Interface mutations in a nanobody designed against LiuR

The nanobody covers a mostly helical surface of LiuR, a predicted MerR-family regulator of leucine degradation from Geomicrobium. On this surface, aromatic and aliphatic side chains lie among lysine, arginine and other polar residues.

Target sequence: MAWTITELAQQFDVTTRTIRFYEEKGLIHPDRTDAGQRTYSKREFVRLRLILRGKRYGFSLSEIAEMIELFDVDRTEQKQLETTITYGRKKVAELNETIESFIALRDEMEEMLVTFEDKLQRINKLE

Starting nanobody sequence: DVQLVESGGGLVQPGGSLRLSCAASESIFIMSYDAWYRQGPGEQRELVAVIYYFGDTDYADSVKGRFTISRDNAKNMVYLLMSNLRPEDTAVYYCNRDDEEPWGQGTQVTVSS

Predicted starting complex, target first:
Amino acid sequence: MAWTITELAQQFDVTTRTIRFYEEKGLIHPDRTDAGQRTYSKREFVRLRLILRGKRYGFSLSEIAEMIELFDVDRTEQKQLETTITYGRKKVAELNETIESFIALRDEMEEMLVTFEDKLQRINKLE
Amino acid sequence: DVQLVESGGGLVQPGGSLRLSCAASESIFIMSYDAWYRQGPGEQRELVAVIYYFGDTDYADSVKGRFTISRDNAKNMVYLLMSNLRPEDTAVYYCNRDDEEPWGQGTQVTVSS
């Protein structure tokens, strides 16, 4: 099975511009028909899925490219698991720091909103 | 190398159903996909269905709406549920990982009235 750029974009709910952007970055390597139209193999389907999954988890495109390259060089399950665990643990640590900062921000906003609600109630009671 | 063993083939009447099984010796990994192929008498092997690591699927036009590929990760099993079978579905069915060697012996499906 091979996809056109439009079929691939529809399958992943992205734009064709997005797929061309990943091609320009060297992450996706389409073939061409005799008429010059881009076609995408099962291998390219996998690469696009991994790119989108990695971006969802907050990995940079360079981190995603590094992981994909390591997966392509050594296709053993052990090596792919080791690589995935290494990058994943680093990302989880980064996410934990971000979670702590968002908790602090949320608490600040809650305190400020309570203050403003109290002030508004006092204004309404004077009138 | 991963070992893939097909089973579940048999003789069915037109309109019948059959579920093929593929036992894999290793878990699927993130860059991989498993697929069912078939080869009819005097024909070349053709792709029937594919399932990717993250669960995406795709089908040959000739089987869309009639066949369903699925996977049980806990058992390292890939399935092909074939419904509304037609004589032209008669073939040896193979499962394969990543379009690479080795190929199994396949399982025969025969649809005849």

Numbering is sequential along each chain and follows no antibody scheme. The starting nanobody meets the target mainly through its three binding loops, with CDR1 and CDR2 supplying most of the packing and CDR3 forming salt bridges. All structures and effects described here are computed, and none is confirmed by experiment. Each variant is made from, and compared with, the working design, meaning the best design up to that point.

There is reason to expect that mutating tyrosine 52 to isoleucine, in CDR2, makes binding to the target stronger. The tyrosine rests against target Lys42, Phe45 and Val46, whereas isoleucine exchanges Lys42 for Arg49. Binder Tyr33 now reaches target Val46, and binder Asp56 settles against target Phe12 and Arg49, although CDR1 gives up contacts with target Arg75 and Leu50. The smaller, branched side chain may let its neighbours fit more closely. This variant becomes the working design.

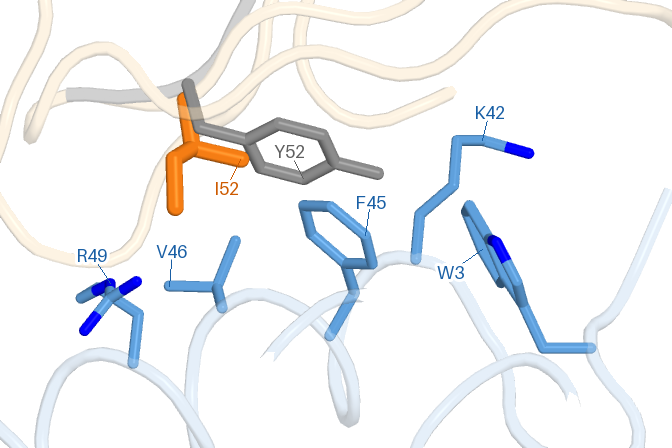
Tyrosine 52 to isoleucine, with the old side chain in gray, the new one in orange and target Trp3, Lys42, Phe45, Val46 and Arg49 in blue. Here and below, any dashes link polar atoms that lie close in one sampled model; the discussion ignores those that don't recur across predictions.

Predicted binding after mutation of tyrosine 33 to histidine, in CDR1, is greatly reduced. The tyrosine lies against target Lys42 and Val46, and with histidine the nanobody cannot be placed reliably on the target. A smaller, more polar ring probably covers the valine and the lysine's hydrocarbon stem less well. Tyr33 is kept.

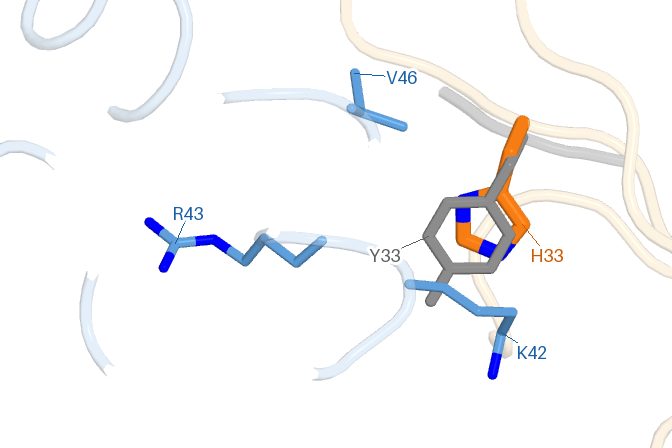
Tyrosine 33 to histidine, beside target Lys42, Arg43 and Val46.

Aspartate 99 to glutamate, in CDR3, is evaluated for its effect on binding, and the prediction is unfavorable. Both acids form a salt bridge with target Lys42, and glutamate adds packing against it, so the contacts do not explain the result. The longer side chain may be more costly to hold in place. Asp99 stays.

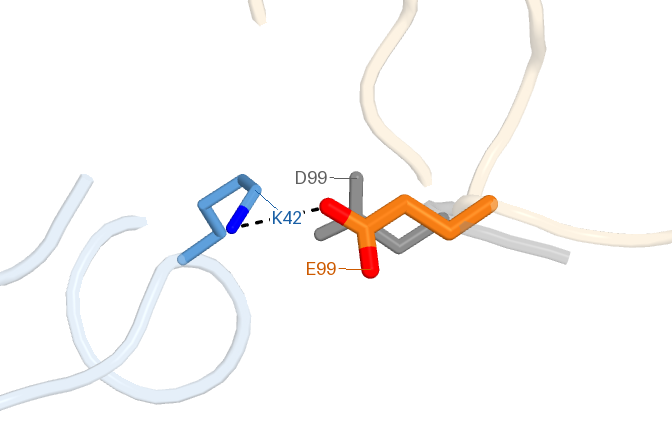
Aspartate 99 to glutamate, beside target Lys42.

Mutating aspartate 56 to glutamine, in CDR2, is expected to make binding much weaker. The aspartate sits against target Phe12, Phe45 and Arg49 and forms a salt bridge with the arginine. The variant has no dependable modelled position. Glutamine is longer and neutral, so the loss of either the charge pair or the compact fit could be responsible. The mutation is set aside.

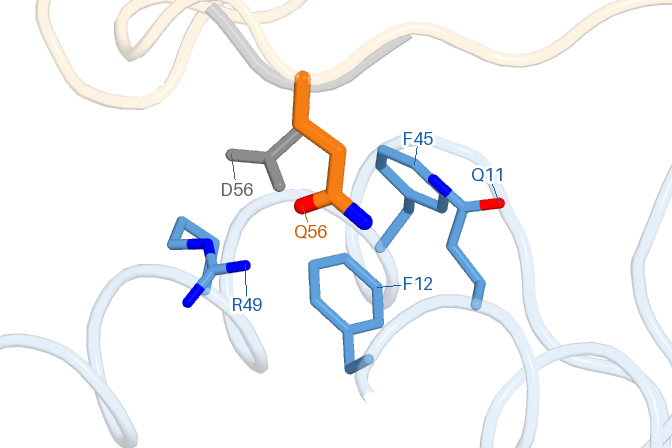
Aspartate 56 to glutamine, laid onto the earlier design's pose, with target Gln11, Phe12, Phe45 and Arg49.

After mutation of aspartate 99 to tryptophan, computed binding is sharply reduced. A bulky, uncharged ring replaces the carboxylate that pairs with target Lys42, and the arrangement of the complex becomes uncertain. Tryptophan cannot form the salt bridge, which is a likely cause, and its size may add to the difficulty. The working design is unchanged.

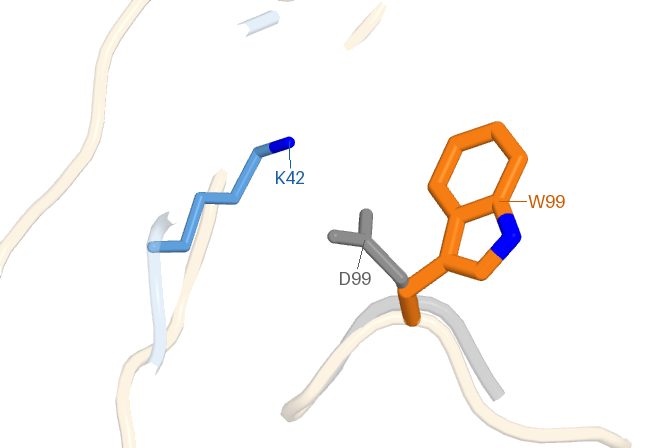
Aspartate 99 to tryptophan, beside target Lys42.

For aspartate 99 to glycine, the predicted effect on binding is strongly unfavorable. Glycine offers target Lys42 no side chain at all, and no well-defined complex emerges. Because a tiny and a large neutral residue both fare far worse, while glutamate costs less, negative charge appears to be the main need here, with length secondary. Asp99 is retained.

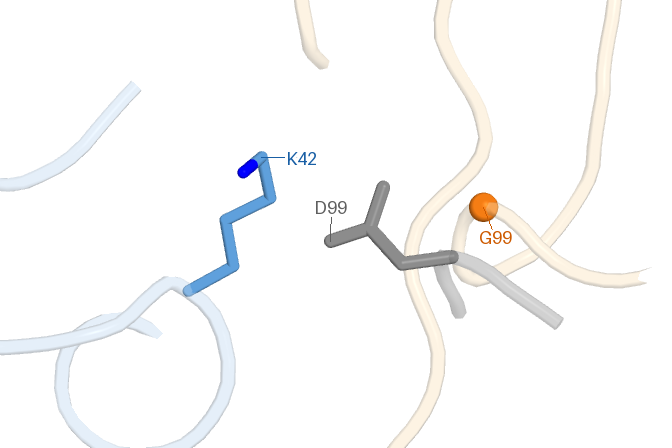
Aspartate 99 to glycine, beside target Lys42.

There is reason to expect that aspartate 56 to serine makes binding much weaker. Serine is small and polar but cannot replace the salt bridge to target Arg49, and the nanobody's placement is again unresolved. Taken with the glutamine variant, this suggests that hydrogen-bonding ability is not enough and that the charge matters. Asp56 remains.

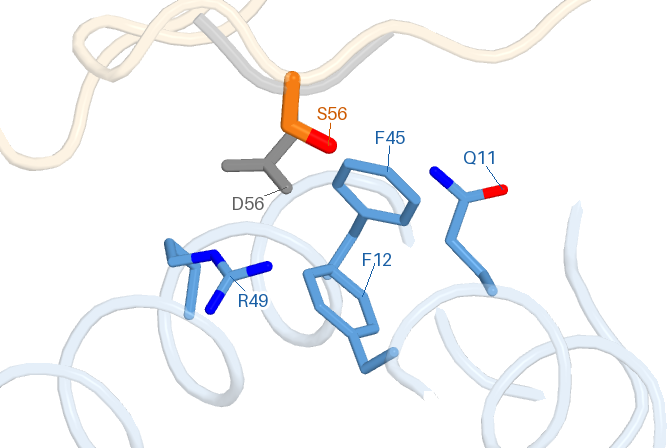
Aspartate 56 to serine, laid onto the earlier design's pose, with target Gln11, Phe12, Phe45 and Arg49.

Predicted binding after mutation of phenylalanine 29 to glycine, in CDR1, is improved. The phenyl ring leans on target Glu77 and Gln80, whereas glycine only grazes these residues and Arg75. Binder Ser27 and Tyr53 each gain a hydrogen bond to target Glu77, and binder Ile30 gains packing against target Gln80 while losing target Leu50. Removing a hydrophobic ring from this polar patch, or freeing the backbone, may let better-matched groups approach. This variant becomes the working design.

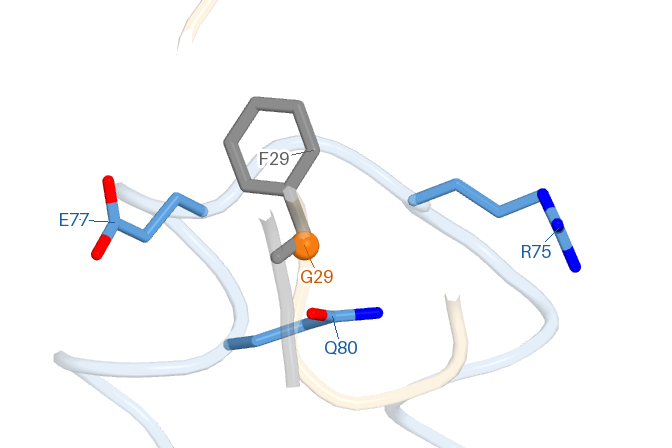
Phenylalanine 29 to glycine, beside target Arg75, Glu77 and Gln80.

Tyrosine 33 to asparagine is assessed for its effect on binding, and the prediction is strongly unfavorable. The model finds no trustworthy way to seat this variant. A short amide is unlikely to span target Lys42 and Val46 as the tyrosine does, and together with the histidine result this points to a need for a large packing surface. Tyr33 stays.

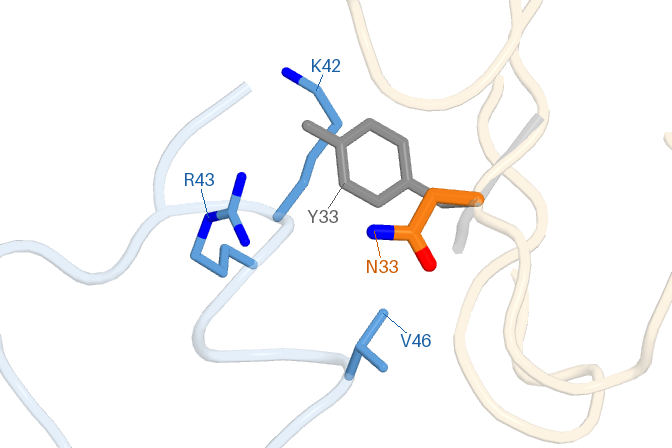
Tyrosine 33 to asparagine, laid onto the earlier design's pose, with target Lys42, Arg43 and Val46.

Mutating tyrosine 53 to phenylalanine, in CDR2, is expected to make binding weaker. The tyrosine both touches target Glu77 and donates a hydrogen bond to it, while phenylalanine holds no consistent contact with the target. The two differ only by the hydroxyl group, which therefore seems to tether the ring to the glutamate. Tyr53 is kept.

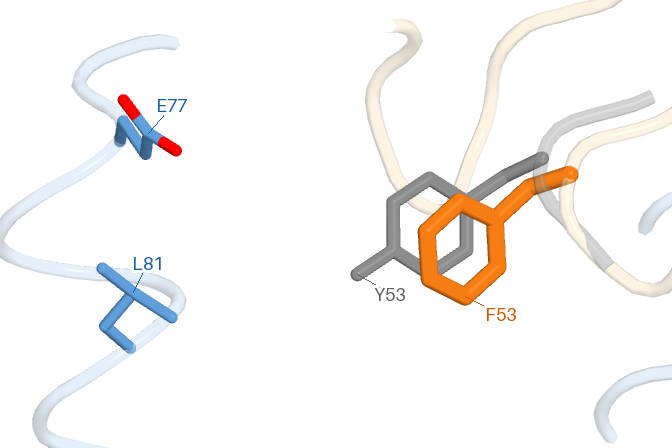
Tyrosine 53 to phenylalanine, with target Glu77 and Leu81.

After mutation of isoleucine 30 to asparagine, in CDR1, modelled binding is greatly reduced. Isoleucine nestles against target Phe71 and Gln80 and has a backbone hydrogen bond to the glutamine. With asparagine the complex is too uncertain for contacts to be assigned. The residues are similar in size, so placing a polar amide beside the target's aromatic ring is the likelier problem. The mutation is not carried forward.

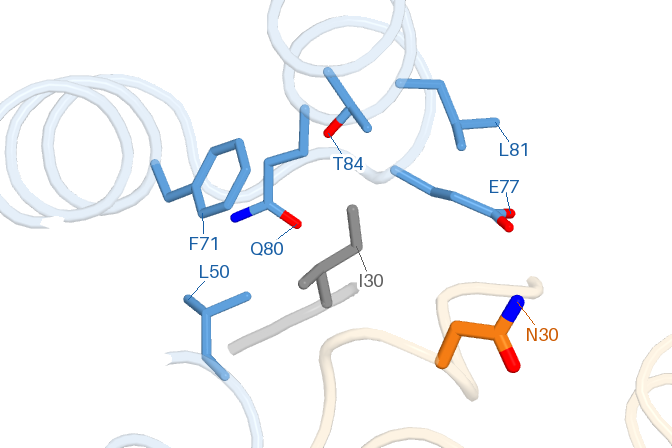
Isoleucine 30 to asparagine, laid onto the earlier design's pose, with target Leu50, Phe71, Gln80 and Leu81 among the residues drawn.

For threonine 57 to glycine, in CDR2, the computed effect on binding is unfavorable. The threonine's backbone hydrogen bond to target Gln11 disappears, and glycine makes no lasting contact. Binder Ile52 and Asp56 also part from target Phe45, and binder Phe54 from target Arg49. CDR1 gains contacts with target Leu50, Ile68 and Leu81, but these do not compensate. Since glycine could make the same backbone bond, threonine probably helps by holding CDR2 in shape. Thr57 is retained.

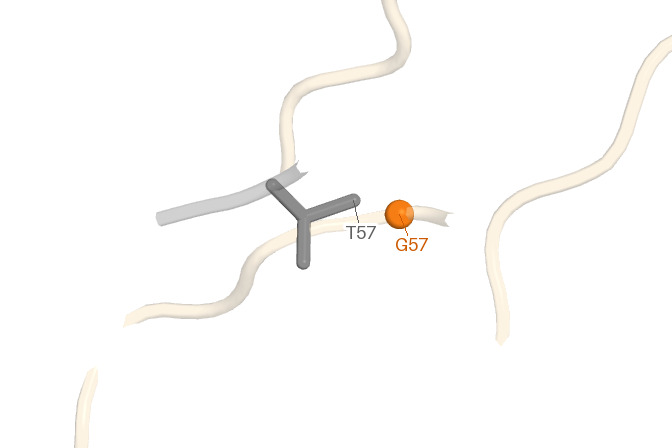
Threonine 57 to glycine, with no target residue close enough to be drawn.

There is reason to expect that isoleucine 30 to phenylalanine makes binding stronger. Phenylalanine preserves the packing against target Phe71 and Gln80 and the backbone hydrogen bond, and it extends to target Leu81. Next to it, binder Met31 gains contacts with target Leu50 and Ile68. The larger nonpolar side chain appears to fill this hydrophobic patch more completely, consistent with the poor showing of asparagine. This variant becomes the working design.

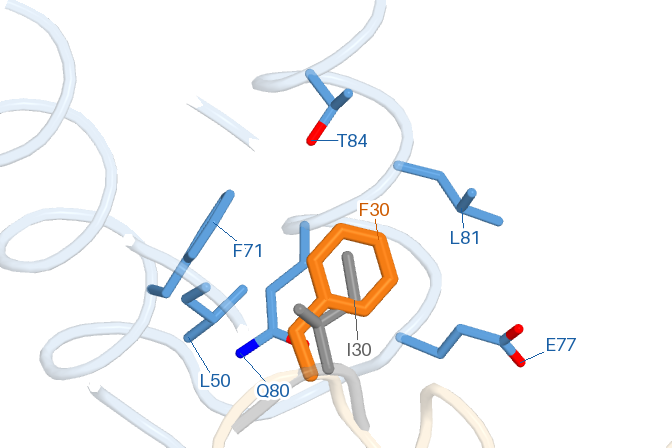
Isoleucine 30 to phenylalanine, with target Leu50, Phe71, Glu77, Gln80, Leu81 and Thr84.

Predicted binding after mutation of isoleucine 52 to tyrosine, which restores the starting residue, is reduced. Tyrosine again touches target Lys42 in place of Arg49, keeping Phe45 and Val46. Binder Met31, Tyr33 and Asp56 lose their contacts with target Ile68, Val46 and Phe12, respectively. The Val46 and Phe12 contacts are ones that arrive with isoleucine, which supports the idea that it helps its neighbours fit. Ile52 stays.

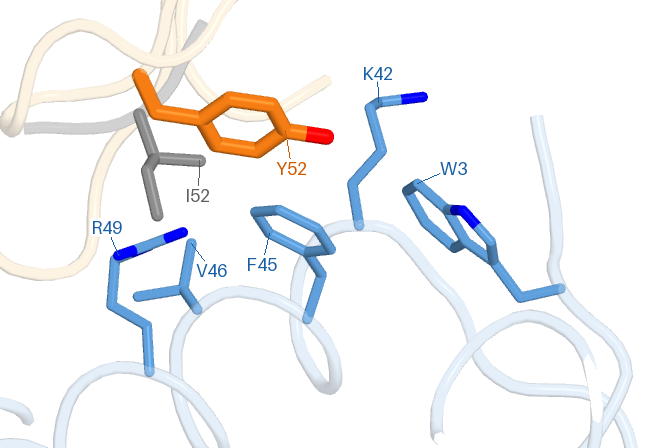
Isoleucine 52 to tyrosine, with target Trp3, Lys42, Phe45, Val46 and Arg49.

Tyrosine 53 to leucine is evaluated for its effect on binding, and the prediction is strongly unfavorable. Both the hydrogen bond and the packing with target Glu77 are lost, and leucine finds no stable partner, although binder Phe30 gains a contact with target Thr84. Like phenylalanine, leucine lacks the hydroxyl. Its larger penalty may mean that the ring also matters, though the two variants derive from different working designs. Tyr53 remains.

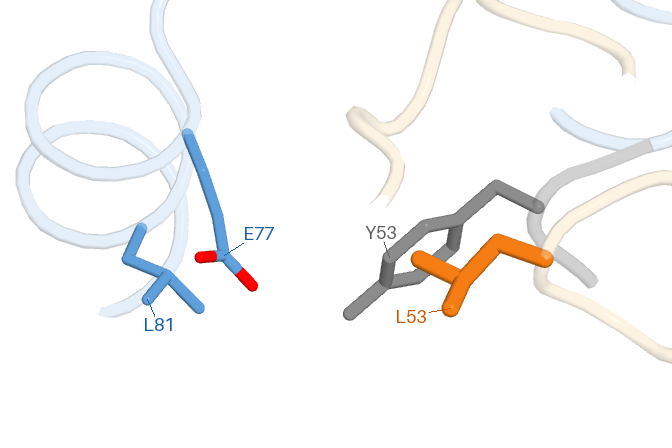
Tyrosine 53 to leucine, with target Glu77 and Leu81.

Mutating phenylalanine 54 to tyrosine, in CDR2, is expected to make binding neither appreciably stronger nor weaker. Either ring lies against target Arg49, Leu50 and Arg53. The added hydroxyl makes no new hydrogen bond to the target, and binder Asp56 loses its packing against target Arg49 while keeping the salt bridge. The shared aromatic ring seems to do the work here. Phe54 is kept.

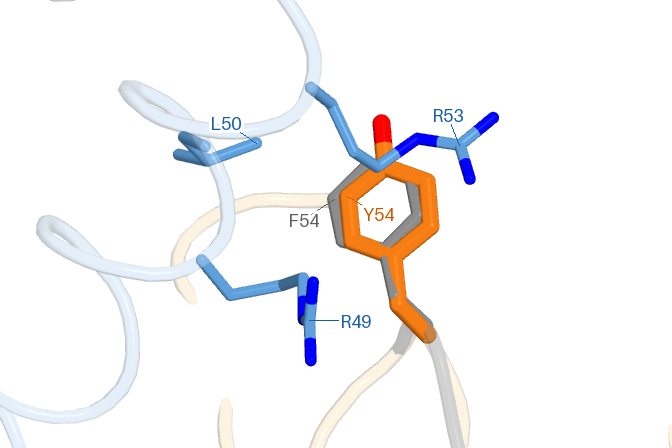
Phenylalanine 54 to tyrosine, beside target Arg49, Leu50 and Arg53.

The best design overall combines phenylalanine 29 to glycine, isoleucine 30 to phenylalanine and tyrosine 52 to isoleucine. Its predicted binding is far better than that of the starting nanobody, and its interface is modelled with confidence.

Final nanobody sequence: DVQLVESGGGLVQPGGSLRLSCAASESIGFMSYDAWYRQGPGEQRELVAVIIYFGDTDYADSVKGRFTISRDNAKNMVYLLMSNLRPEDTAVYYCNRDDEEPWGQGTQVTVSS

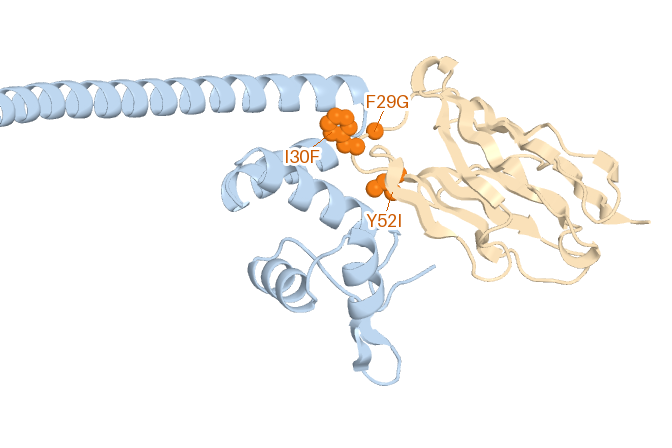
The whole final complex, with the target in pale blue, the binder in pale orange and the side chains that differ from the start as orange spheres.

Against this surface, the predictions favor well-fitted nonpolar packing flanked by specific polar pairs. In CDR1, they favor a large hydrophobic residue at position 30 against target Phe71 and Leu81, glycine over phenylalanine at 29, and tyrosine at 33 across target Lys42 and Val46. In CDR2, they favor a compact aliphatic residue at 52 on target Phe45 and Val46, a tyrosine at 53 whose hydroxyl reaches target Glu77, and threonine over glycine at 57, while 54 accepts phenylalanine or tyrosine. Aspartates are preferred at binder positions 56 and 99, opposite target Arg49 and Lys42.

Other modelled contacts are untested by mutation. Binder Ser27 and Asp58 hydrogen-bond to target Glu77 and Trp3, respectively, and binder Asp98 pairs with target Arg75. Binder Met31 covers target Leu50, Ile68 and Phe71, while binder Leu47 and Val50 touch target Met1 and Lys42.

In the binder, the predictions argue most strongly against neutralizing Asp56 or Asp99, putting small polar residues at 30 or 33, and placing leucine at 53. They also disfavor lengthening the acid at 99, removing the hydroxyl at 53, loosening the backbone at 57, and keeping the original bulky rings at 29 and 52, where smaller residues appear to let their neighbours meet the target.